# Minibinder variants against an Aliidiomarina bacteriophage CI repressor

The target is the bacteriophage CI repressor from Aliidiomarina.

Target sequence: MKNKQNKPQLTSEIKSVYIDLDQAMERLALLAGTQRPTEIMRWMGLGSSTYTNWKRNNSVPYRTIVCTLLDKGISLDAFFSPKSRLKVPDELVLAERSTHYDEESYQDDIIRAAIESKKFLERAGLPEKELYIKFLVDIWMLSRGEILADHGVQNALVEHFNRLEASAAG

Starting binder: DISEYASLYVDFLELLADKYLPPAEEDGNGNGGNDDRIFLFLEKAYRRFRRRFRSYPPSSAARAVYRYLRRYRRRRRA

Co-folded model of the target and the binder:
């Protein structure tokens, strides 16, 4: 027997607010790198006629979308938030694209991160200690360098390293 | 050595959280794009830290980041 009162969990905001099928497909297209529904279905691991069925039923396949996002390591908050979808930080997109690249692409990122880390320490007048470089590379890799472009983060890093240098000298 | 790196990592996260997270109260004007970027970075950094340093004792910084992430998700849903 079908439960007619499957109200979405007492919070009508979830049912009433976030996306319709067209919006869902637009966001899936962005993640999949294609606008063609058959290719989006393939990216999701689904049959080519699946989108036609969703459209015919005028339904949003929330379970299927959630399972896809979780399997690919994509944030549900990033996908379902109405405002943040267009402003989703590039790191969500970059993480998806990074998992698509092979080991060669990872080596290129590591080399770039190390070069940028050495430049950062030189500009700040800090020693190029292996510990600092390893940490900066980790920070770089989390966002492909985006967070290190933030001046506030740069200042926090310089403050942190200077504190460590003063402690070591002391 | 692992302890030194973990400490450096946690202290930096605490510095960022102190600098960018709002006060404990939920009154919010913090909806700028930079706030979103820092928030998502802190979430990723915290998860990476927990994965790499599972034996490192939980710190007040890690708990503060977790509480901030919970408040942020509530605010974004409204």
């Amino acid at each position: 027997m079908k439960n007619k009162q499957n109200k979405p969990q007492l919070t009508s905001e979830i049912k009433s607010v976030y996306i319709d099928l067209d919006q869902a497909m637009e966001r899936l297209a962005l993640l999949a790198g294609t606008q063609r529904p058959t290719e989006i279905m393939r990216w999701m691991g689904l049959g080519s006629s699946t989108y036609t069925n969703w459209k015919r039923n005028n339904s949003v396949p929330y379970r299927t979308i959630v399972c896809t996002l979780l399997d690919k390591g994509i944030s549900l908050d990033a996908f379902f938030s109405p405002k943040s979808r267009l402003k989703v930080p590039d790191e969500l997109v970059l993480a998806e694209r990074s998992t698509h690249y092979d080991e060669e692409s990872y080596q290129d990122d590591i080399i770039r991160a190390a070069i940028e880390s050495k430049k950062f320490l030189e500009r700040a007048g800090l020693p190029e200690k292996e510990l600092y470089i390893k940490f900066l590379v980790d920070i770089w890799m989390l966002s492909r360098g985006e967070i290190l472009a933030d001046h506030g983060v740069q200042n926090a890093l310089v403050e942190h390293f200077n504190r460590l240098e003063a402690s070591a000298a002391g | 050595d692992i302890s030194e790196y973990a400490s450096l990592y946690v202290d930096f996260l605490e510095l960022l959280a102190d600098k960018y997270l709002p006060p404990a109260e939920e009154d919010g004007n913090g909806n700028g794009g930079n706030d979103d970027r820092i928030f998502l970075f802190l979430e990723k950094a915290y998860r990476r830290f927990r994965r790499r340093f599972r034996s490192y004792p939980p710190s007040s910084a890690a708990r503060a980041v977790y509480r901030y992430l919970r408040r942020y998700r509530r605010r974004r849903r409204a």

All structures and binding effects here are computed, not measured.

## 1. Glu4 to Met, Tyr5 to Lys, Leu40 to Tyr

In the binder's first helix, Glu4 rests on target Leu131, while Tyr5 lies against target Leu131, Lys134 and Phe135 and hydrogen-bonds to Asp138. Binder Leu40, in the second helix, touches target Pro89.

The predicted effect is negative, and the variant cannot be placed reliably on the target. Losing the Tyr5 ring may matter, but the three replacements cannot be separated. The starting design remains the current lead.

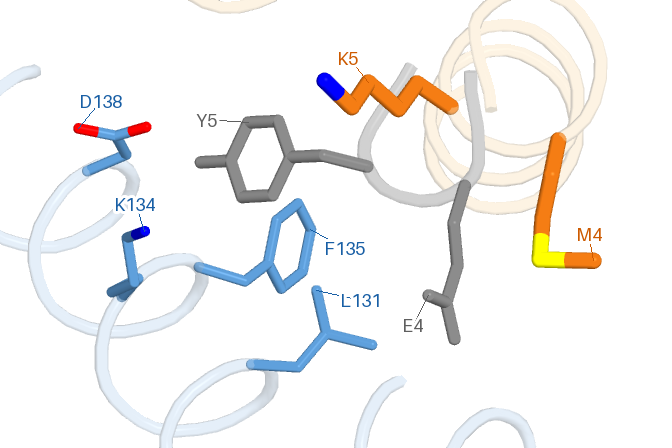
Overlay of Tyr5 to Lys and Glu4 to Met near target Leu131, Lys134, Phe135 and Asp138, with old side chains gray, new ones orange and target residues blue. These views use one predicted model apiece and draw its polar contacts as dashes; the text counts only contacts that most of the models share.

## 2. Phe12 to Met, Lys44 to Tyr, Arg48 to Leu

Binder Phe12 sits among target Phe135, Ile139, Ala156, Leu157 and His160. On the second helix, Lys44 hydrogen-bonds to the backbone of target Leu142, and Arg48 touches that leucine while forming a salt bridge with target Asp138.

This combination is predicted to diminish binding, and no dependable pose emerges. An aromatic ring and two positive charges go at once, so the cause is unresolved.

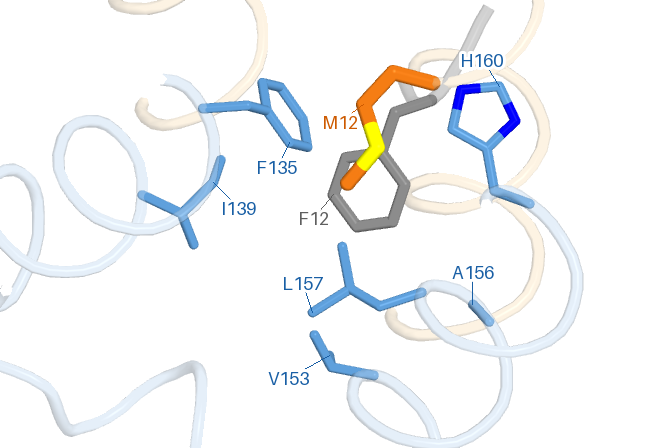
Overlay of Phe12 to Met amid target Phe135, Ile139, Ala156, Leu157 and His160.

## 3. Leu8 to Glu

Binder Leu8 nestles against target Leu131, Tyr132, Phe135 and Leu164, and its backbone hydrogen-bonds to target His160.

The replacement is predicted to be deleterious, leaving the binder's placement uncertain. A carboxylate would probably have to shed water in this hydrophobic patch, with little to compensate.

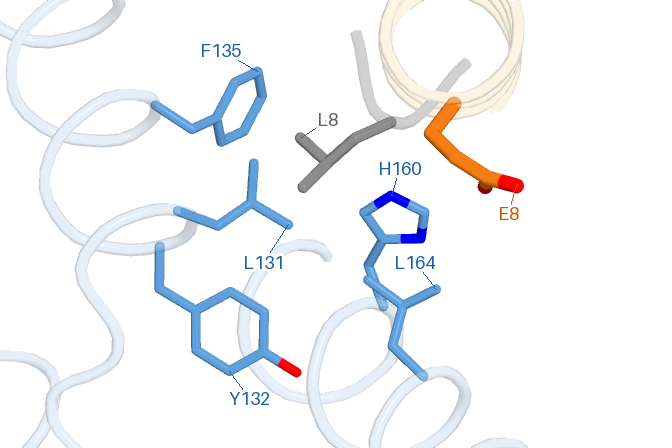
Overlay of Leu8 to Glu beside target Leu131, Tyr132, Phe135 and Leu164.

## 4. Asp11 to Gly

Asp11, in the binder's first helix, only grazes target His160.

The predicted effect is strongly positive, and this variant becomes the current lead. Gly11 also just brushes His160, but the binder shifts and its Lys19 now meets target Ala156. Glycine usually destabilizes a helix, so the gain may come from removing a charged side chain that hindered seating.

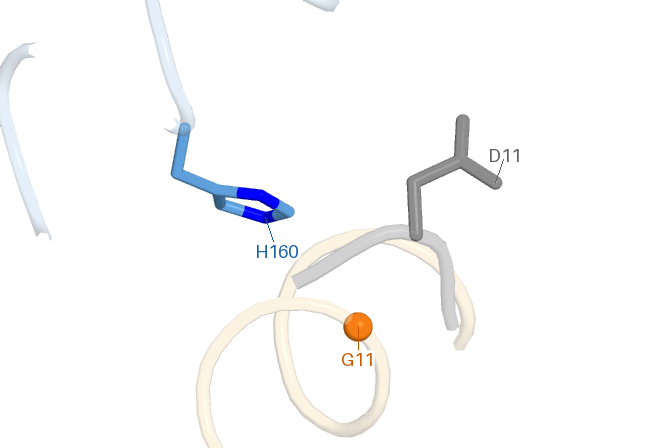
Asp11 to Gly next to target His160.

## 5. Phe41 to Trp

From the binder's second helix, Phe41 presses against target Ile139, Leu142 and Ile147.

Tryptophan is predicted to diminish binding sharply. It reaches the same residues, but the pose moves, suggesting that the larger ring fits only by displacing the binder.

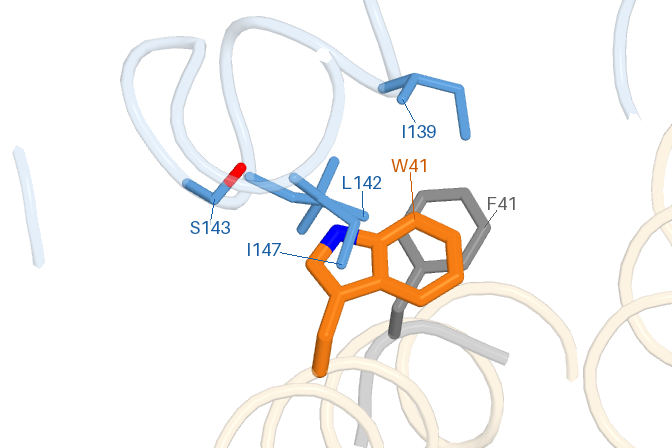
Phe41 to Trp against target Ile139, Leu142 and Ile147.

## 6. Tyr20 to Glu, Lys44 to Asp, Arg48 to Gln

Binder Tyr20 lies on target Gly152. Lys44 leans on target Leu142 and hydrogen-bonds to its backbone, and Arg48 pairs with target Asp138.

The variant is predicted to be highly deleterious and has no reliable pose. Aspartate cannot donate the hydrogen bond that Lys44 supplies, and the overall swing toward negative charge may be unwelcome near Asp138, although no replacement is isolated here.

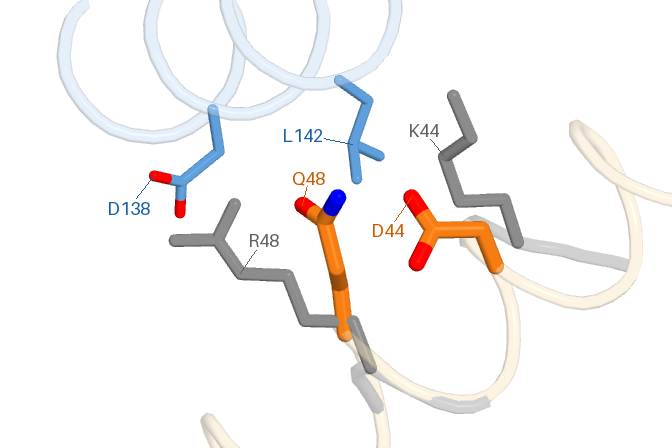
Overlay of Arg48 to Gln and Lys44 to Asp near target Asp138 and Leu142.

## 7. Phe39 to Tyr, Leu42 to Val, Arg48 to Glu

All three positions are in the binder's second helix. Phe39 and Leu42 have no persistent target contact, whereas Arg48 forms the salt bridge with target Asp138.

Together the replacements are predicted to boost binding, and all three carry forward in the current lead. Tyr39 and Val42 make no lasting contact either, Glu48 rests on target Leu142, and binder Arg37 loses its packing and salt bridge with target Glu146. The Arg48 salt bridge appears dispensable, but these contacts neither explain the gain nor assign it to one replacement.

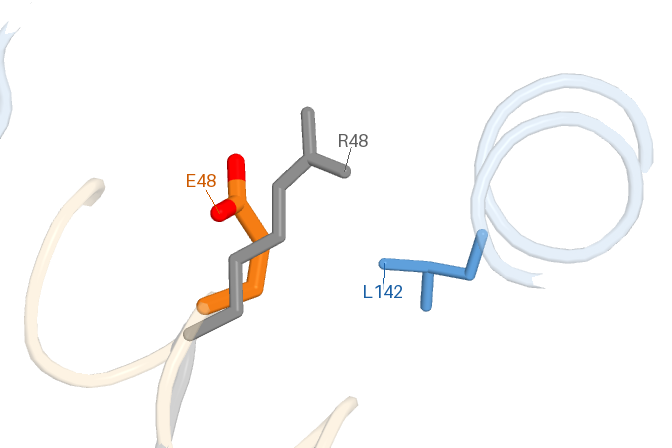
Overlay of Arg48 to Glu beside target Leu142.

## 8. Tyr9 to Phe

Tyr9, in the binder's first helix, lies against target Phe135.

Removing its hydroxyl has a large negative predicted effect. Phe9 still meets Phe135, and the hydroxyl has no identified partner in the current lead, so the contacts leave the loss unexplained.

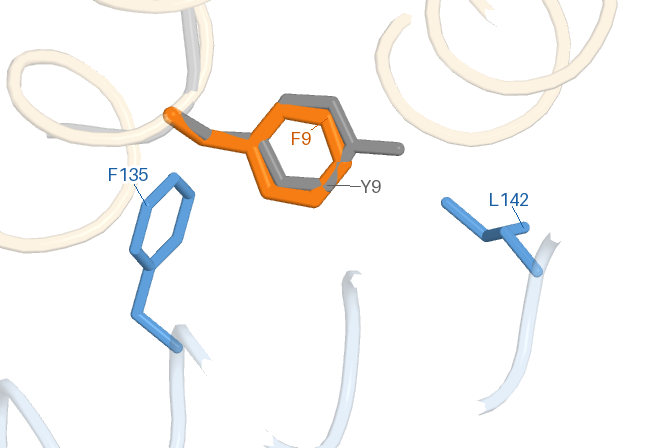
Tyr9 to Phe near target Phe135 and Leu142.

## 9. Tyr5 to Phe, Leu15 to Ala, Ala45 to Ile

Binder Tyr5 covers target Leu131, Lys134 and Phe135 and hydrogen-bonds to Asp138. Leu15 spans target Ala156, Glu159 and His160, while Ala45 skims target Leu142.

Binding is predicted to diminish greatly. Phe5 keeps its packing without the hydrogen bond, Ala15 hardly reaches the target, and Ile45 meets target Ile139.

The pose shifts, giving binder Tyr9 a hydrogen bond to target Asp138 and bringing Phe12 onto target Val153 and Leu16 onto target Ala156. Binder Leu8, however, loses target Tyr132, His160 and Leu164. Less bulk on one helix and more on the other may tilt Leu8 out of its patch.

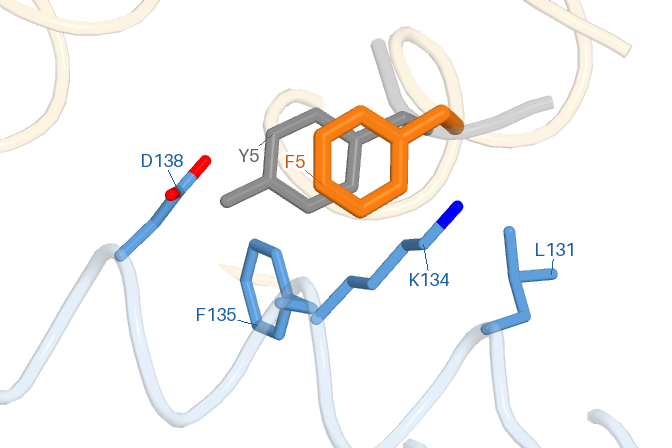
Overlay of Tyr5 to Phe with target Leu131, Lys134, Phe135 and Asp138.

## 10. Glu43 to Arg

Glu43, in the binder's second helix, has no regular contact with the target.

The charge reversal is predicted to be neutral, so the current lead stands. Although the pose moves, Arg43 finds no steady partner either, which probably explains the tolerance.

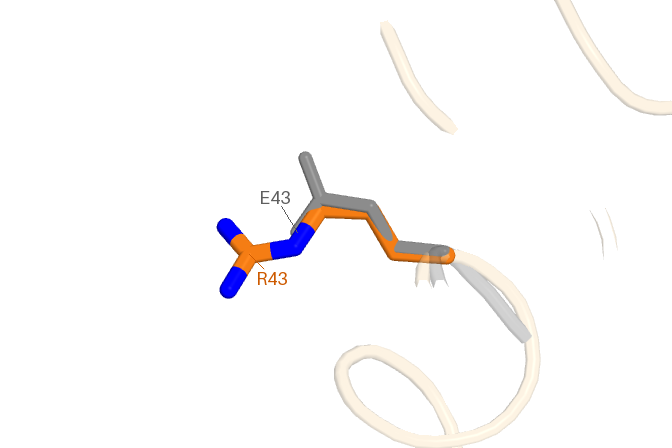
Overlay of Glu43 to Arg, with no target residue close enough to draw.

## 11. Phe12 to Lys, Arg37 to Asn, Phe41 to Trp

Binder Phe12 contacts target Phe135, Ala156, Leu157 and His160, with a backbone hydrogen bond to the last. Arg37 now forms a salt bridge with target Asp150, and Phe41 sits on target Ile139, Leu142 and Ile147.

The predicted effect is strongly negative, with no trustworthy pose. Trp41 already fares badly alone in variant 5. Placing lysine in a nonpolar pocket and removing a salt bridge plausibly add to the cost.

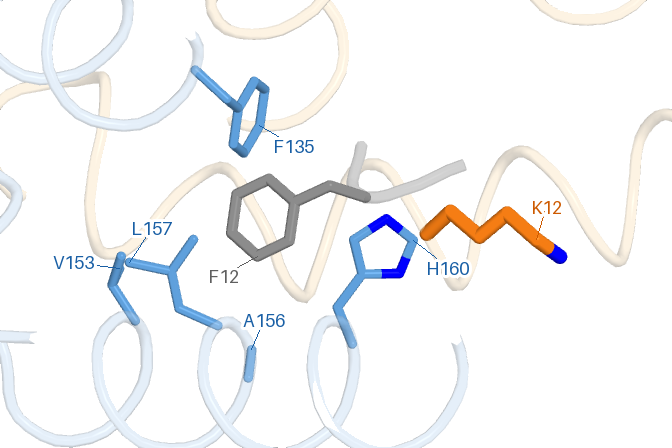
Overlay of Phe12 to Lys amid target Phe135, Ala156, Leu157 and His160.

## 12. Tyr20 to Phe

Binder Tyr20 rests on target Gly152 and hydrogen-bonds to its backbone.

Predicted binding is essentially unchanged, and the current lead keeps tyrosine. Phe20 retains the packing without the hydrogen bond, so that bond seems to contribute little.

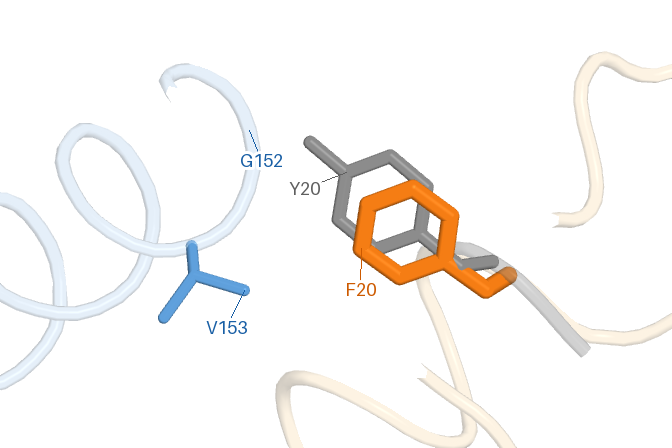
Tyr20 to Phe beside target Gly152 and Val153.

## 13. Arg37 to Gln

Binder Arg37 pairs with Asp150, in a target loop.

This replacement is predicted to be severely deleterious. The pose shifts, and Gln37 only brushes target Glu146 and Ile147. Shorter and uncharged, glutamine cannot form the salt bridge, which likely helps hold the second helix in place.

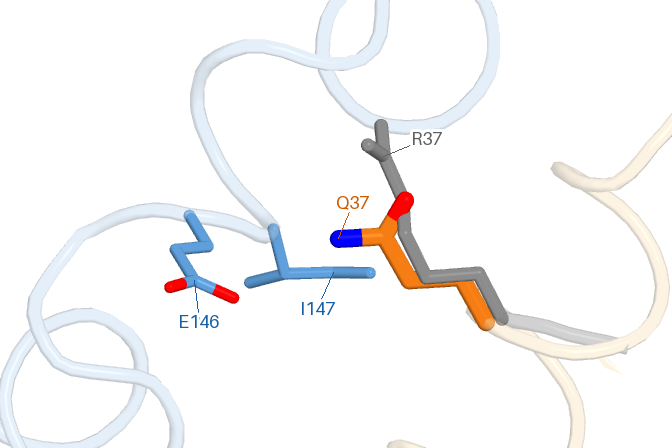
Overlay of Arg37 to Gln near target Glu146 and Ile147.

## 14. Glu48 to Asp

Binder Glu48 lies against target Leu142.

Shortening it is predicted to be neutral, and glutamate stays. Asp48 still touches Leu142, suggesting that either acid is long enough. Binder Tyr20 loses its contacts with target Gly152 at no evident cost.

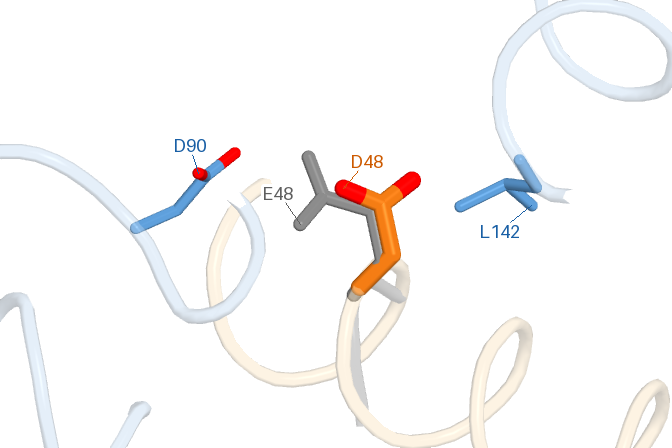
Overlay of Glu48 to Asp with target Asp90 and Leu142.

## 15. Tyr20 to Glu

Here the binder gives up the Tyr20 ring and hydroxyl, which both engage target Gly152.

The predicted effect is negligible, leaving the current lead in place. Glu20 makes no lasting target contact, so the ring also seems optional. The loss in variant 6 therefore more likely involves its other replacements, although that variant has a different background.

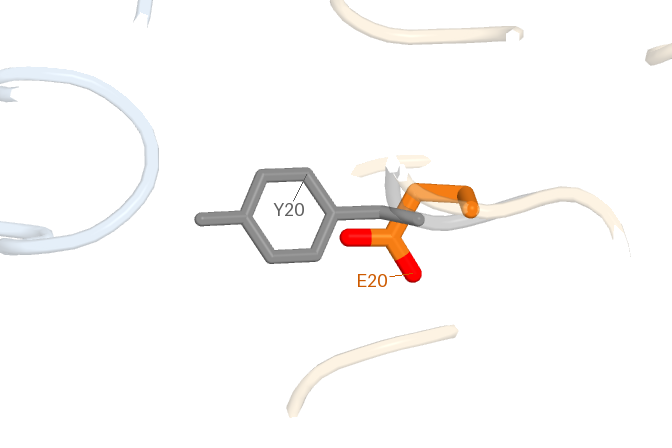
Overlay of Tyr20 to Glu, with no target residue within drawing range.

## 16. Glu4 to Asp

Near the binder's N-terminus, Glu4 touches target Leu131.

Aspartate is predicted to be neutral and is not adopted. The shorter side chain no longer holds that contact, which is probably too peripheral to matter much.

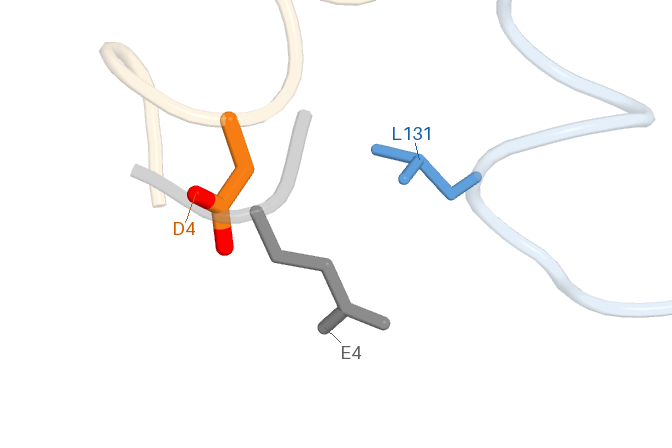
Glu4 to Asp beside target Leu131.

## 17. Ile38 to Glu

Ile38, in the binder's second helix, sits against target Val153.

The replacement is predicted to diminish binding markedly, and the pose becomes uncertain. Glutamate likely spoils a hydrophobic contact and may also be repelled by nearby target Asp150.

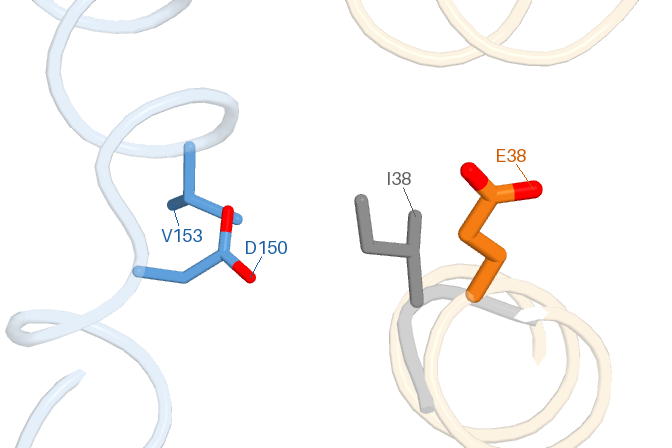
Overlay of Ile38 to Glu near target Asp150 and Val153.

## The resulting design

Variant 7 is the overall best, carrying Asp11 to Gly, Phe39 to Tyr, Leu42 to Val and Arg48 to Glu. Its interface is modelled with confidence, and its predicted binding is far better than that of the starting design.

Final binder: DISEYASLYVGFLELLADKYLPPAEEDGNGNGGNDDRIYLFVEKAYREFRRRFRSYPPSSAARAVYRYLRRYRRRRRA

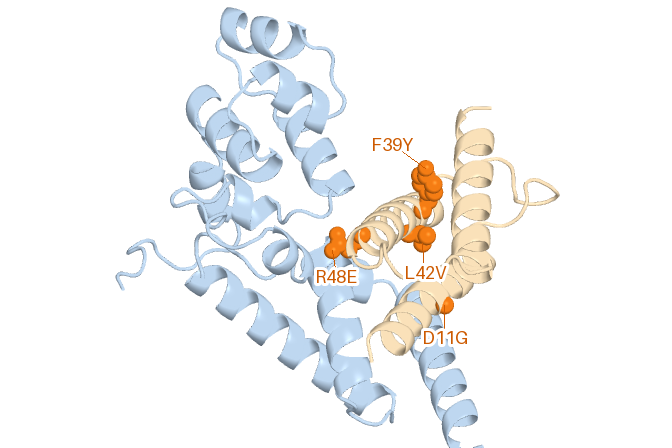
The final complex, with the target pale blue, the binder pale orange and side chains that differ from the start as orange spheres.

## What this target wants from a binder

The predictions favor two helices laying nonpolar side chains across the target's helical face. Binder Leu8 fills the patch around target Leu131, Tyr132 and Leu164, Phe41 fits against target Ile139, Leu142 and Ile147, and Ile38 covers target Val153. Single replacements argue against glutamate at 8 or 38 and against tryptophan at 41. Binder Tyr5, Phe12, Leu15 and Lys44 also look worth keeping, though they are only changed in combinations.

At binder position 37, the predictions favor a long, positive side chain reaching target Asp150. They also prefer tyrosine to phenylalanine at 9 and glycine to aspartate at 11. Further salt bridges link binder Lys19 to target Glu159 and binder Arg52 to target Asp138, but neither is tested.

Binder positions 4, 20 and 43 tolerate the single replacements tried, and 48 accepts either acid. The modelled interface favors keeping charge at its rim and avoiding buried acids or extra bulk in its hydrophobic center.